Engineer: This site sets exposed hydrophobic side chains among charged and polar ones, so a binder has to cover the greasy patches while accommodating their neighbors. The target is a two-component system response regulator from Chloroflexota, possibly just one domain of it.

The target sequence is MRGNKILVVDDEPNIVRSLAFVFNKEGYQVSIAENGEEAMEMIRGSKPDILILDVMMPHKNGYDVCQEIKSDPGLKDIHVLMLTAKGQKGDREAALARGADEYISKPFSPIQVLDRVKELLT

The starting design, a 70-residue minibinder, is PSEEERELIREFRQAYNGKKMVEAQIAALGEEEVKERKNLEDIVYVLEMLMEYIKEQMVLARARRLAANQ

Co-folded model of the target and the binder:
Amino acid sequence: MRGNKILVVDDEPNIVRSLAFVFNKEGYQVSIAENGEEAMEMIRGSKPDILILDVMMPHKNGYDVCQEIKSDPGLKDIHVLMLTAKGQKGDREAALARGADEYISKPFSPIQVLDRVKELLT
Amino acid sequence: PSEEERELIREFRQAYNGKKMVEAQIAALGEEEVKERKNLEDIVYVLEMLMEYIKEQMVLARARRLAANQ
Repeated sequence: MRGNKILVVDDEPNIVRSLAFVFNKEGYQVSIAENGEEAMEMIRGSKPDILILDVMMPHKNGYDVCQEIKSDPGLKDIHVLMLTAKGQKGDREAALARGADEYISKPFSPIQVLDRVKELLT
Repeated sequence: PSEEERELIREFRQAYNGKKMVEAQIAALGEEEVKERKNLEDIVYVLEMLMEYIKEQMVLARARRLAANQ
């Protein structure tokens, strides 16, 4: 059985380390990008099924990446799960306005994120 | 030690340091921050599982190095 492809875009090592481990343990194909420009290169080279996307990145941030994906007919079916900073009341609405499919605020449980991803891909 | 072993040692150290950082975040939380505490505790749990996995990989990497030296 082929594993679904997940791209994690975040420059925070503990987030990347924990998500990559739980996804790999479940048999998903996991790739990592540390910034928005690297993310777009990887997405165009190998389209993921799910994109887990940090909002707060320098230069090309998560909102920019999400908007670029959702405006591209070949990429807009990627399921985008945004990682947002806690404490901002507009964050969910801002993410959804940019076309994000879902959001999770930091800090988050990597176990809960895994469970949600399993629901989306089953 | 082999290049594989050196990489695993570095990865273990990074996971350990990351775990310590998250534990410090947990220690700084107030009593009412129950959901945040649980989310951070899950991160610690996952990092602990990763550290155990790396230990297993180090045992295998050592065995490969010793076999190659024969």

How do they meet?

Analyst: Structures and binding outcomes here are all computed, with nothing measured in an assay. The binder's second helix lies across the target's helical residues R17, S18, F21, V22, P110 and I111, and its loop residues K86, P107, F108 and S109. The binder's first helix reaches the target's N14. Edited residues always belong to the binder, and the partners they touch belong to the target. Each step starts from the running best and is compared with it.

Engineer: The first step is D42Y+I43V+L47F. D42 hydrogen-bonds to S109 and touches I111, I43 rests on P110, and L47 on R17. What happens?

Analyst: Predicted affinity is lower, so the start remains the running best. The binder sits differently, with Y42 against I15, K106, P107 and F108, and V43 and F47 against N14. Replacing a small hydrogen-bonding group with a ring may help dislodge it.

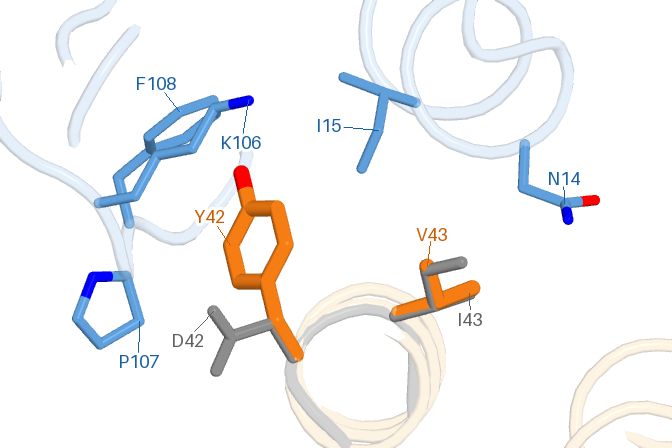
D42Y and I43V near target N14, I15 and K106 to F108, with the old binder laid onto the new pose, old side chains gray, new ones orange and target residues blue. The close-ups each come from a single predicted structure, whose polar contacts are dashed; a bond that most other predictions lack is treated as absent in the text.

Engineer: What about M49Q+L50Y? M49 lies against F21 and K25, and L50 against R17 and F21.

Analyst: Predicted affinity is much lower, and no reliable binding arrangement emerges. Both edits put polar groups beside F21, and tyrosine adds bulk, so the cover over that ring plausibly suffers.

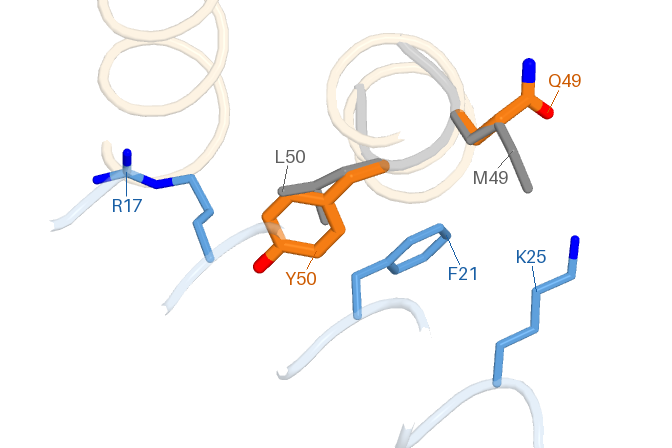
M49Q and L50Y beside target R17, F21 and K25, with the variant laid onto the earlier pose.

Engineer: In the first helix, Q14 and A15 only graze R17. How does Q14E+A15R fare?

Analyst: It gives far lower predicted affinity. E14 brushes N14, while R15 hydrogen-bonds to N14 but lies against R17, positive beside positive. Binder G18 loses its backbone hydrogen bond to N14, E36 leaves K86, and L47 leaves R17. Repulsion may outweigh the new bond.

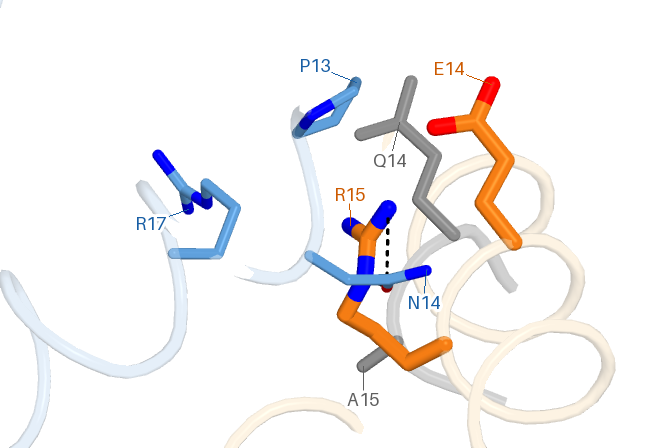
Q14E and A15R with target P13, N14 and R17.

Engineer: Take Q14L+L47I, where Q14 skims R17 and L47 leans on it.

Analyst: Predicted affinity comes out lower. L14 still skims R17, but I47 only brushes N14, and binder E36 loses K86. Isoleucine branches nearer the backbone than leucine, which may shorten its reach toward R17.

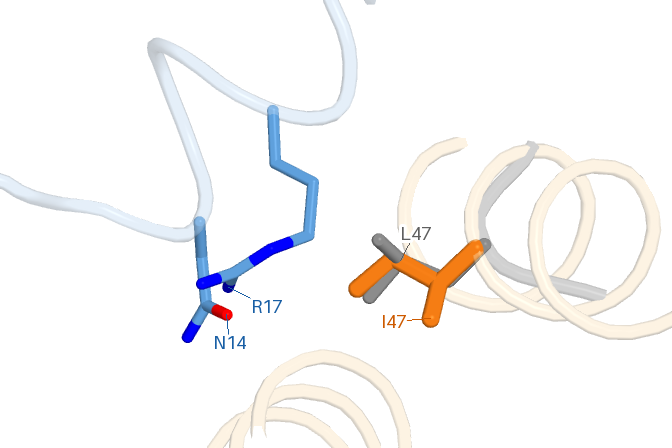
L47I with target N14 and R17.

Engineer: E36 touches K86 and P107, L40 touches P107, and L47 meets R17. What does E36K+L40F+L47F do?

Analyst: The pose changes and predicted affinity is much lower. Neither K36 nor F40 holds a lasting contact, and F47 moves to N14. Lysine facing K86 would be repelled, and the rings may fit poorly.

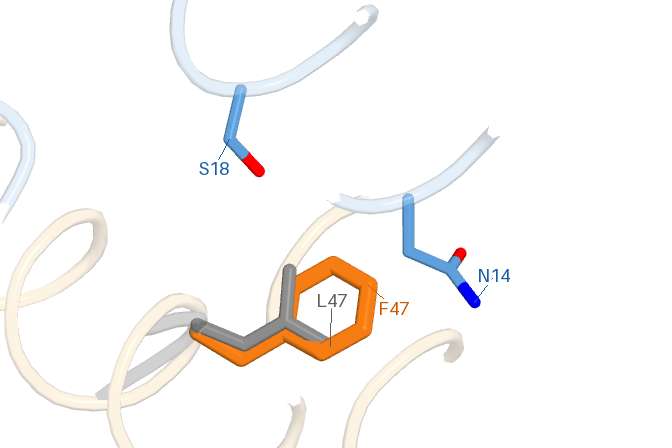
L47F near target N14 and S18, with the old binder laid onto the new pose.

Engineer: Consider G18Y+L50I+Y53I. The G18 backbone bonds to N14, L50 spans R17 and F21, and Y53 lies on F21.

Analyst: Predicted affinity is lower by a wide margin. The isoleucines keep those partners, while Y18 touches N14 without the backbone bond. Binder Q14 gains a hydrogen bond to R17 and V46 reaches F21, but N39 loosens from P107 and L47 leaves R17. A large side chain replacing glycine may shift the binder.

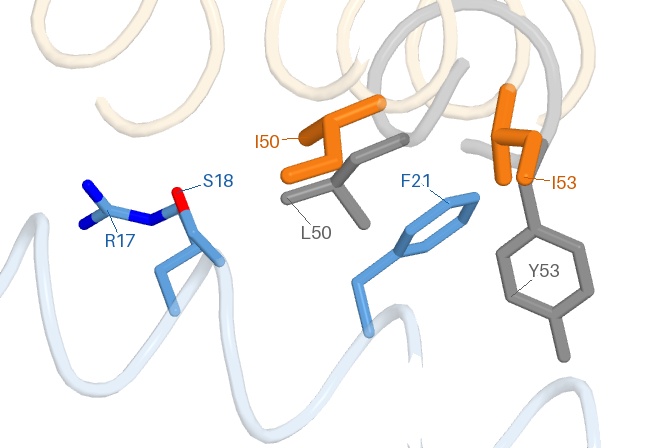
L50I and Y53I with target R17, S18 and F21.

Engineer: And Q14I+E36Q+L50K? Q14 grazes R17, E36 meets K86 and P107, and L50 covers R17 and F21.

Analyst: Here predicted affinity is far lower. I14 settles against R17, Q36 keeps only P107, and binder L47 loses R17. K50 still touches F21 but brings positive charge near R17. That repulsion and the missing acid beside K86 could both contribute.

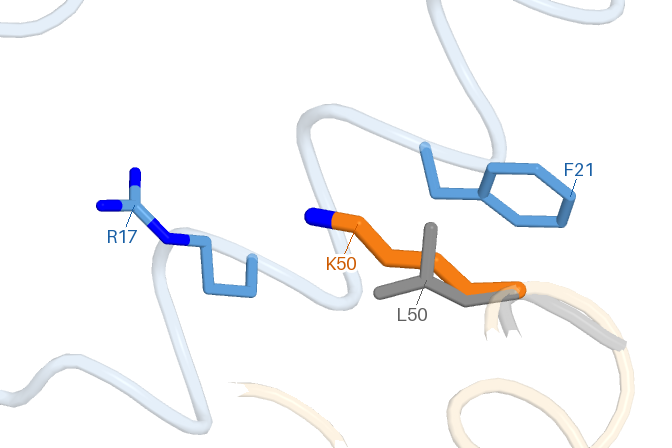
L50K with target R17 and F21.

Engineer: Next is N39L+L47F+Y53D. N39 hydrogen-bonds to the P107 backbone and nestles along P107, F108 and S109. L47 touches R17, and Y53 touches F21.

Analyst: Much lower affinity is predicted, and the binder cannot be placed with confidence. Leucine's side chain cannot donate that hydrogen bond, and aspartate offers F21 a charge in place of a ring. Both ends of the interface probably weaken.

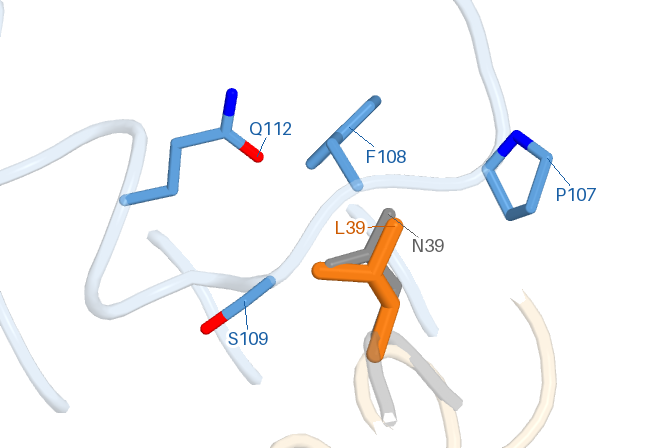
N39L with target P107, F108, S109 and Q112.

Engineer: How about A24G+E36D+M49R? A24 has no lasting target contact, E36 touches K86 and P107, and M49 touches F21 and K25.

Analyst: Predicted affinity is higher, and this becomes the running best. D36 keeps its partners and forms a salt bridge with K86. R49 stays on F21 but leaves K25, and G24 remains out of contact. The shorter acid may place its charge better, while arginine's long stem can still cover a ring. No edit is isolated, so the gain belongs to the set.

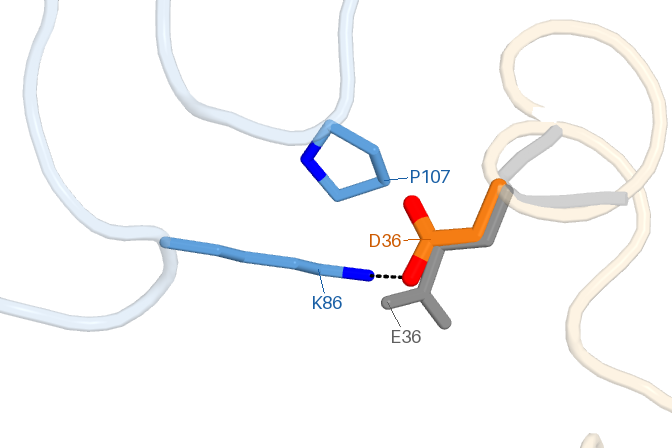
E36D with target K86 and P107.

Engineer: From there comes D42N+L50F+Y53N. D42 bonds to S109 and touches I111, L50 contacts R17 and F21, and Y53 contacts F21.

Analyst: This leaves predicted affinity far lower, with no dependable pose. Asparagine at 42 can still hydrogen-bond but lacks the charge, while the other edits reshape the surface facing F21. Either change could be responsible.

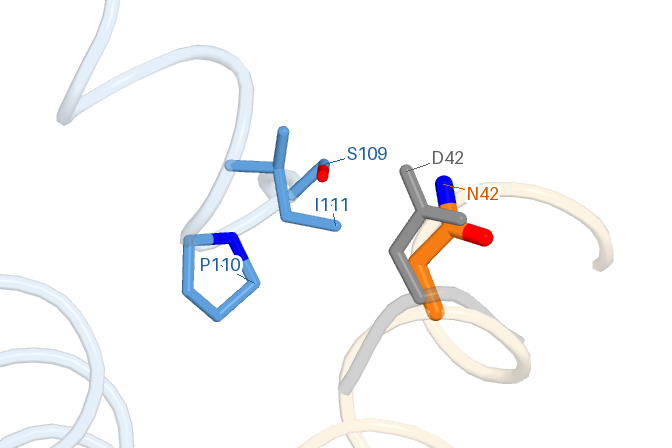
D42N with target S109, P110 and I111.

Engineer: What of G18E+D36Y+L50Y? G18 has its backbone bond to N14, D36 pairs with K86 and touches P107, and L50 lies across R17 and F21.

Analyst: Again the predicted affinity is much lower, and the binder's position is uncertain. Y36 cannot form the salt bridge. Every variant with a ring at 50 has lacked a reliable pose, which suggests crowding, though other edits always accompany it.

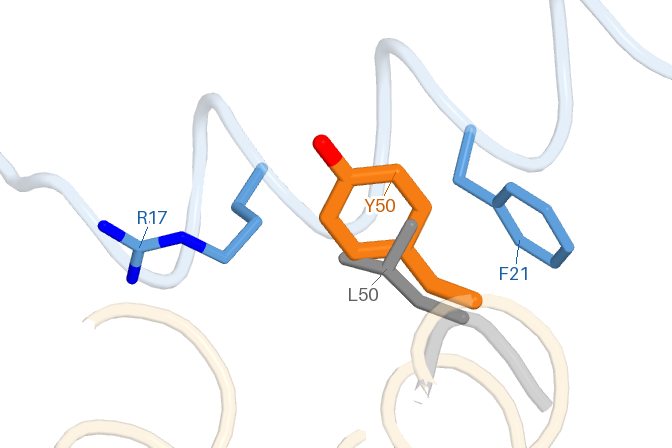
L50Y near target R17 and F21, with the variant laid onto the earlier pose.

Engineer: In G18T+N39V+L40F, G18 starts out bonded to N14 and N39 to the P107 backbone, with L40 resting on P107. What follows?

Analyst: A far lower predicted affinity. T18 touches N14, V39 touches P107 and F108, and F40 stays on P107, but those hydrogen bonds are gone. Binder Q14 now bonds to R17, while D36 loses its packing on K86 and P107, and Y45 leaves I111. Simple contact seems a poor substitute for the directional bonds.

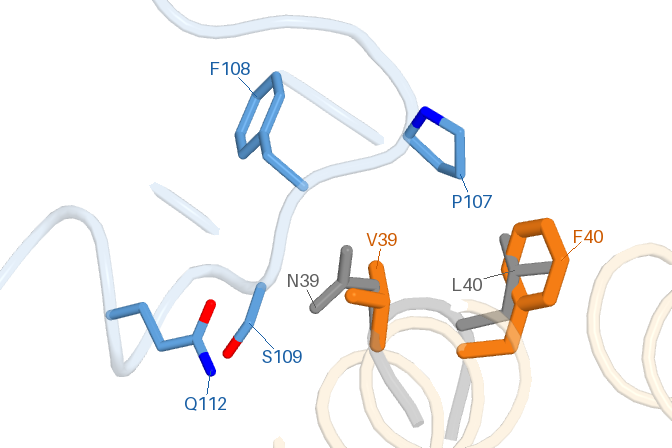
N39V and L40F with target P107, F108, S109 and Q112.

Engineer: Then there is Q14L+K35Q. Q14 lightly touches R17, and K35 has no stable partner.

Analyst: Predicted affinity is about the same, so the running best stands. L14 grazes R17, Q35 grazes Q112, and the binder's V22 gains contact with N14. Leucine seems tolerated at 14, which points to L47I as the likelier cost in the earlier Q14L+L47I step.

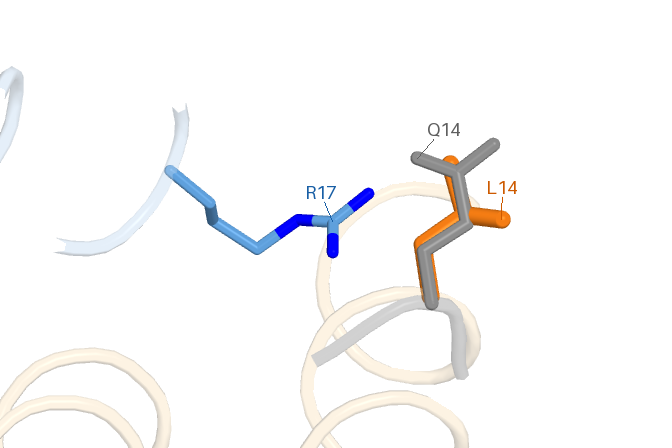
Q14L with target R17.

Engineer: N39 bonds to the P107 backbone, L40 lies on P107, and Y45 on I111. What comes of N39Q+L40G+Y45A?

Analyst: Predicted affinity ends up much lower. Q39 bonds to the F108 backbone instead, and G40 and A45 lose touch with the target. The binder's V22 reaches N14, but G18 loses its bond there, D36 loosens from K86, and D42 leaves I111. The small residues probably uncover hydrophobic surface, and glycine may weaken the helix.

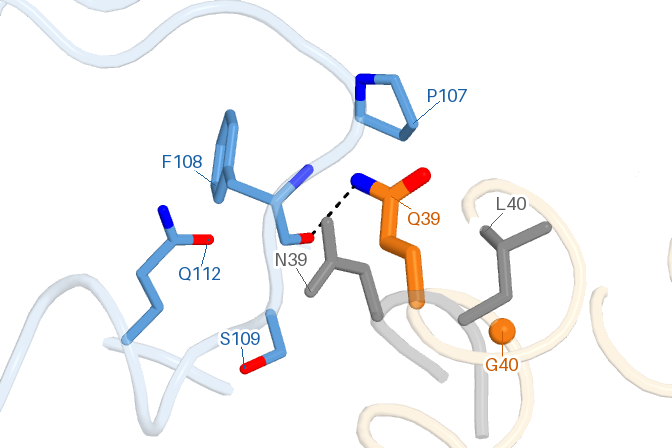
N39Q and L40G with target P107, F108, S109 and Q112.

Engineer: What about I9A+I43T? I9 makes no consistent target contact, and I43 sits on P110.

Analyst: The predicted affinity is higher, making this the running best, with the earlier A24G+E36D+M49R retained. T43 still sits on P110, and A9 stays out of contact. Threonine keeps a branched shape while being smaller and more polar, but the contacts explain neither the gain nor which edit supplies it.

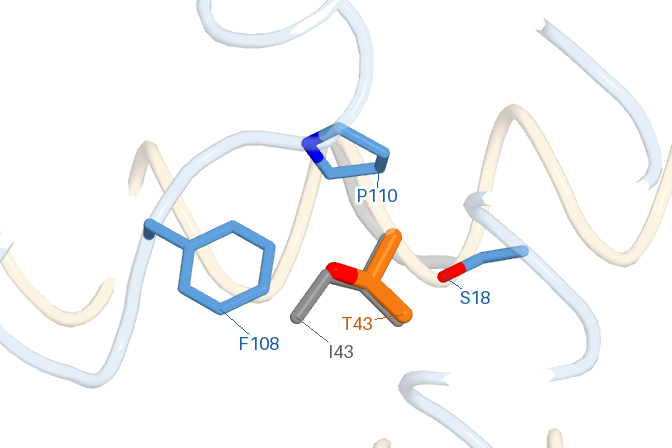
I43T with target S18, F108 and P110.

Engineer: Now take A15K+L40M+R49H. A15 brushes R17, L40 contacts P107, and R49 contacts F21.

Analyst: No trustworthy pose appears, and predicted affinity is far lower. Like the earlier arginine, lysine at 15 would put positive charge near R17. Histidine also lacks the long stem that methionine and arginine can lay against F21.

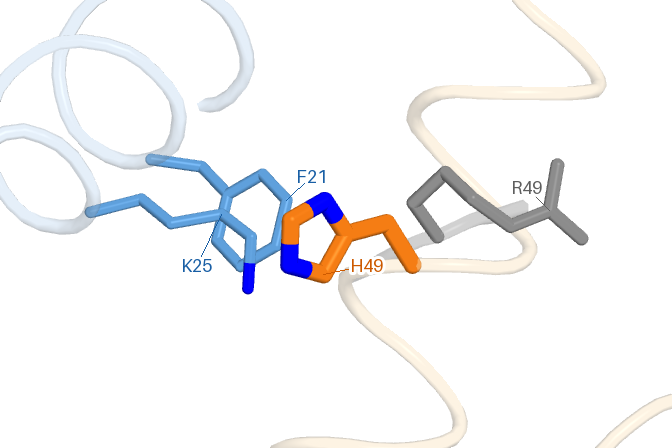
R49H near target F21 and K25, with the variant laid onto the earlier pose.

Engineer: Q14 just reaches R17, and M21 just reaches N14. How does Q14S+M21E compare?

Analyst: Predicted affinity is essentially unchanged, and the edits are not kept. S14 hydrogen-bonds to R17, and E21 to N14. Such bonds at the rim may only replace ones made with water.

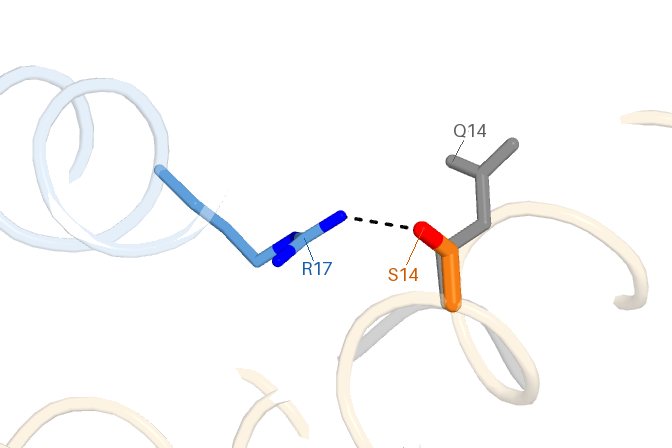
Q14S with target R17.

Engineer: And Q14D+N39Y+L50I? Q14 skims R17, N39 bonds to the P107 backbone, and L50 rests on R17 and F21.

Analyst: For this set, predicted affinity is much lower. D14 still only skims R17, and I50 keeps its partners. Y39 spreads across P107, F108, S109 and Q112 without the backbone bond. That loss is a plausible cause, though isoleucine may also fit less well at 50.

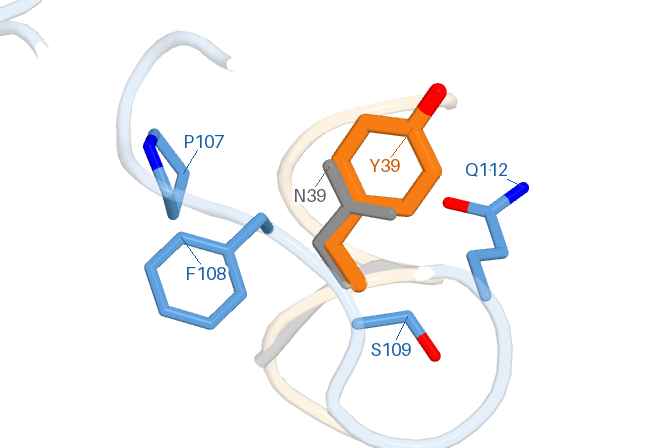
N39Y with target P107, F108, S109 and Q112.

Engineer: What does L40F+L47N give, with L40 on P107 and L47 on R17?

Analyst: It gives lower predicted affinity. F40 keeps P107, but N47 only grazes N14 and R17, and binder G18 loses its bond to N14. Asparagine probably lacks the nonpolar surface to lie along the arginine's stem.

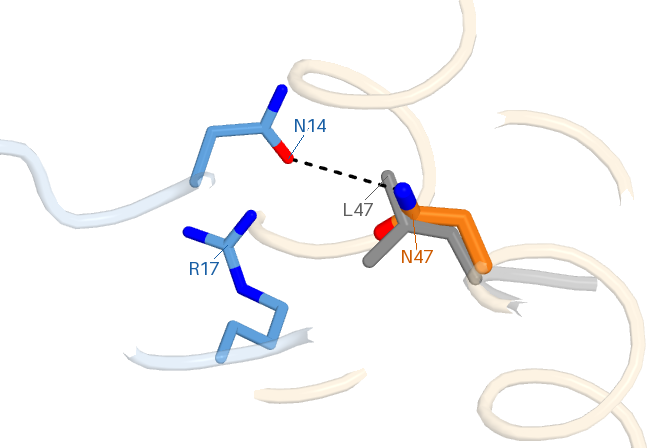
L47N with target N14 and R17.

Engineer: Which design is best overall?

Analyst: The one carrying I9A+A24G+E36D+I43T+M49R. Its predicted affinity is higher than the start's, and its interface is modelled with confidence. The unedited binder residue E33 also forms a salt bridge with K86.

Its sequence is PSEEERELAREFRQAYNGKKMVEGQIAALGEEEVKDRKNLEDTVYVLERLMEYIKEQMVLARARRLAANQ

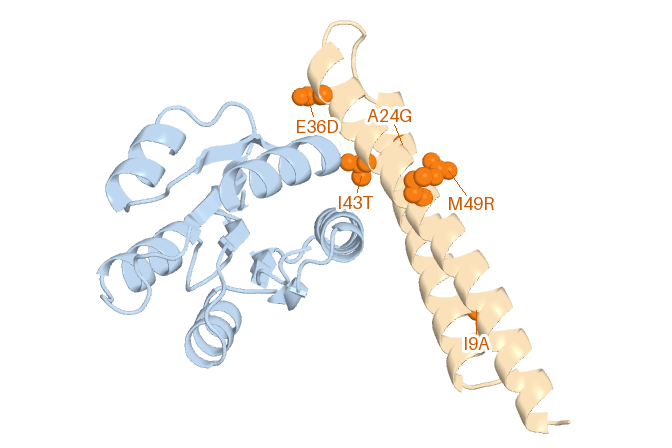
The whole final complex, with the target pale blue, the binder pale orange and side chains that differ from the start as orange spheres.

Engineer: What does this target want from a binder?

Analyst: The predictions favor a helix with polar anchors at the target's loops and nonpolar cover over its helices. On the binder, that means an acid at 36 facing K86, asparagine at 39 bonding to the P107 backbone, and aspartate at 42 bonding to S109. Glycine at 18 goes with the backbone bond to N14.

For cover, they favor leucine at 40 on P107, threonine at 43 on P110, and tyrosine at 45 on I111. The never-edited V46 sits among the target's S18, V22, P110 and I111. Leucines at 47 and 50 lie along R17, while L50, Y53 and a long side chain at 49 share F21.

They disfavor positive charge at 15 or 50 near R17, removing the acid at 36, replacing N39, and adding rings at 40, 42, 47 or 50. Extra hydrogen bonds from 14 and 21 bring no evident gain. Because every step combines edits, each preference for a single position remains an inference.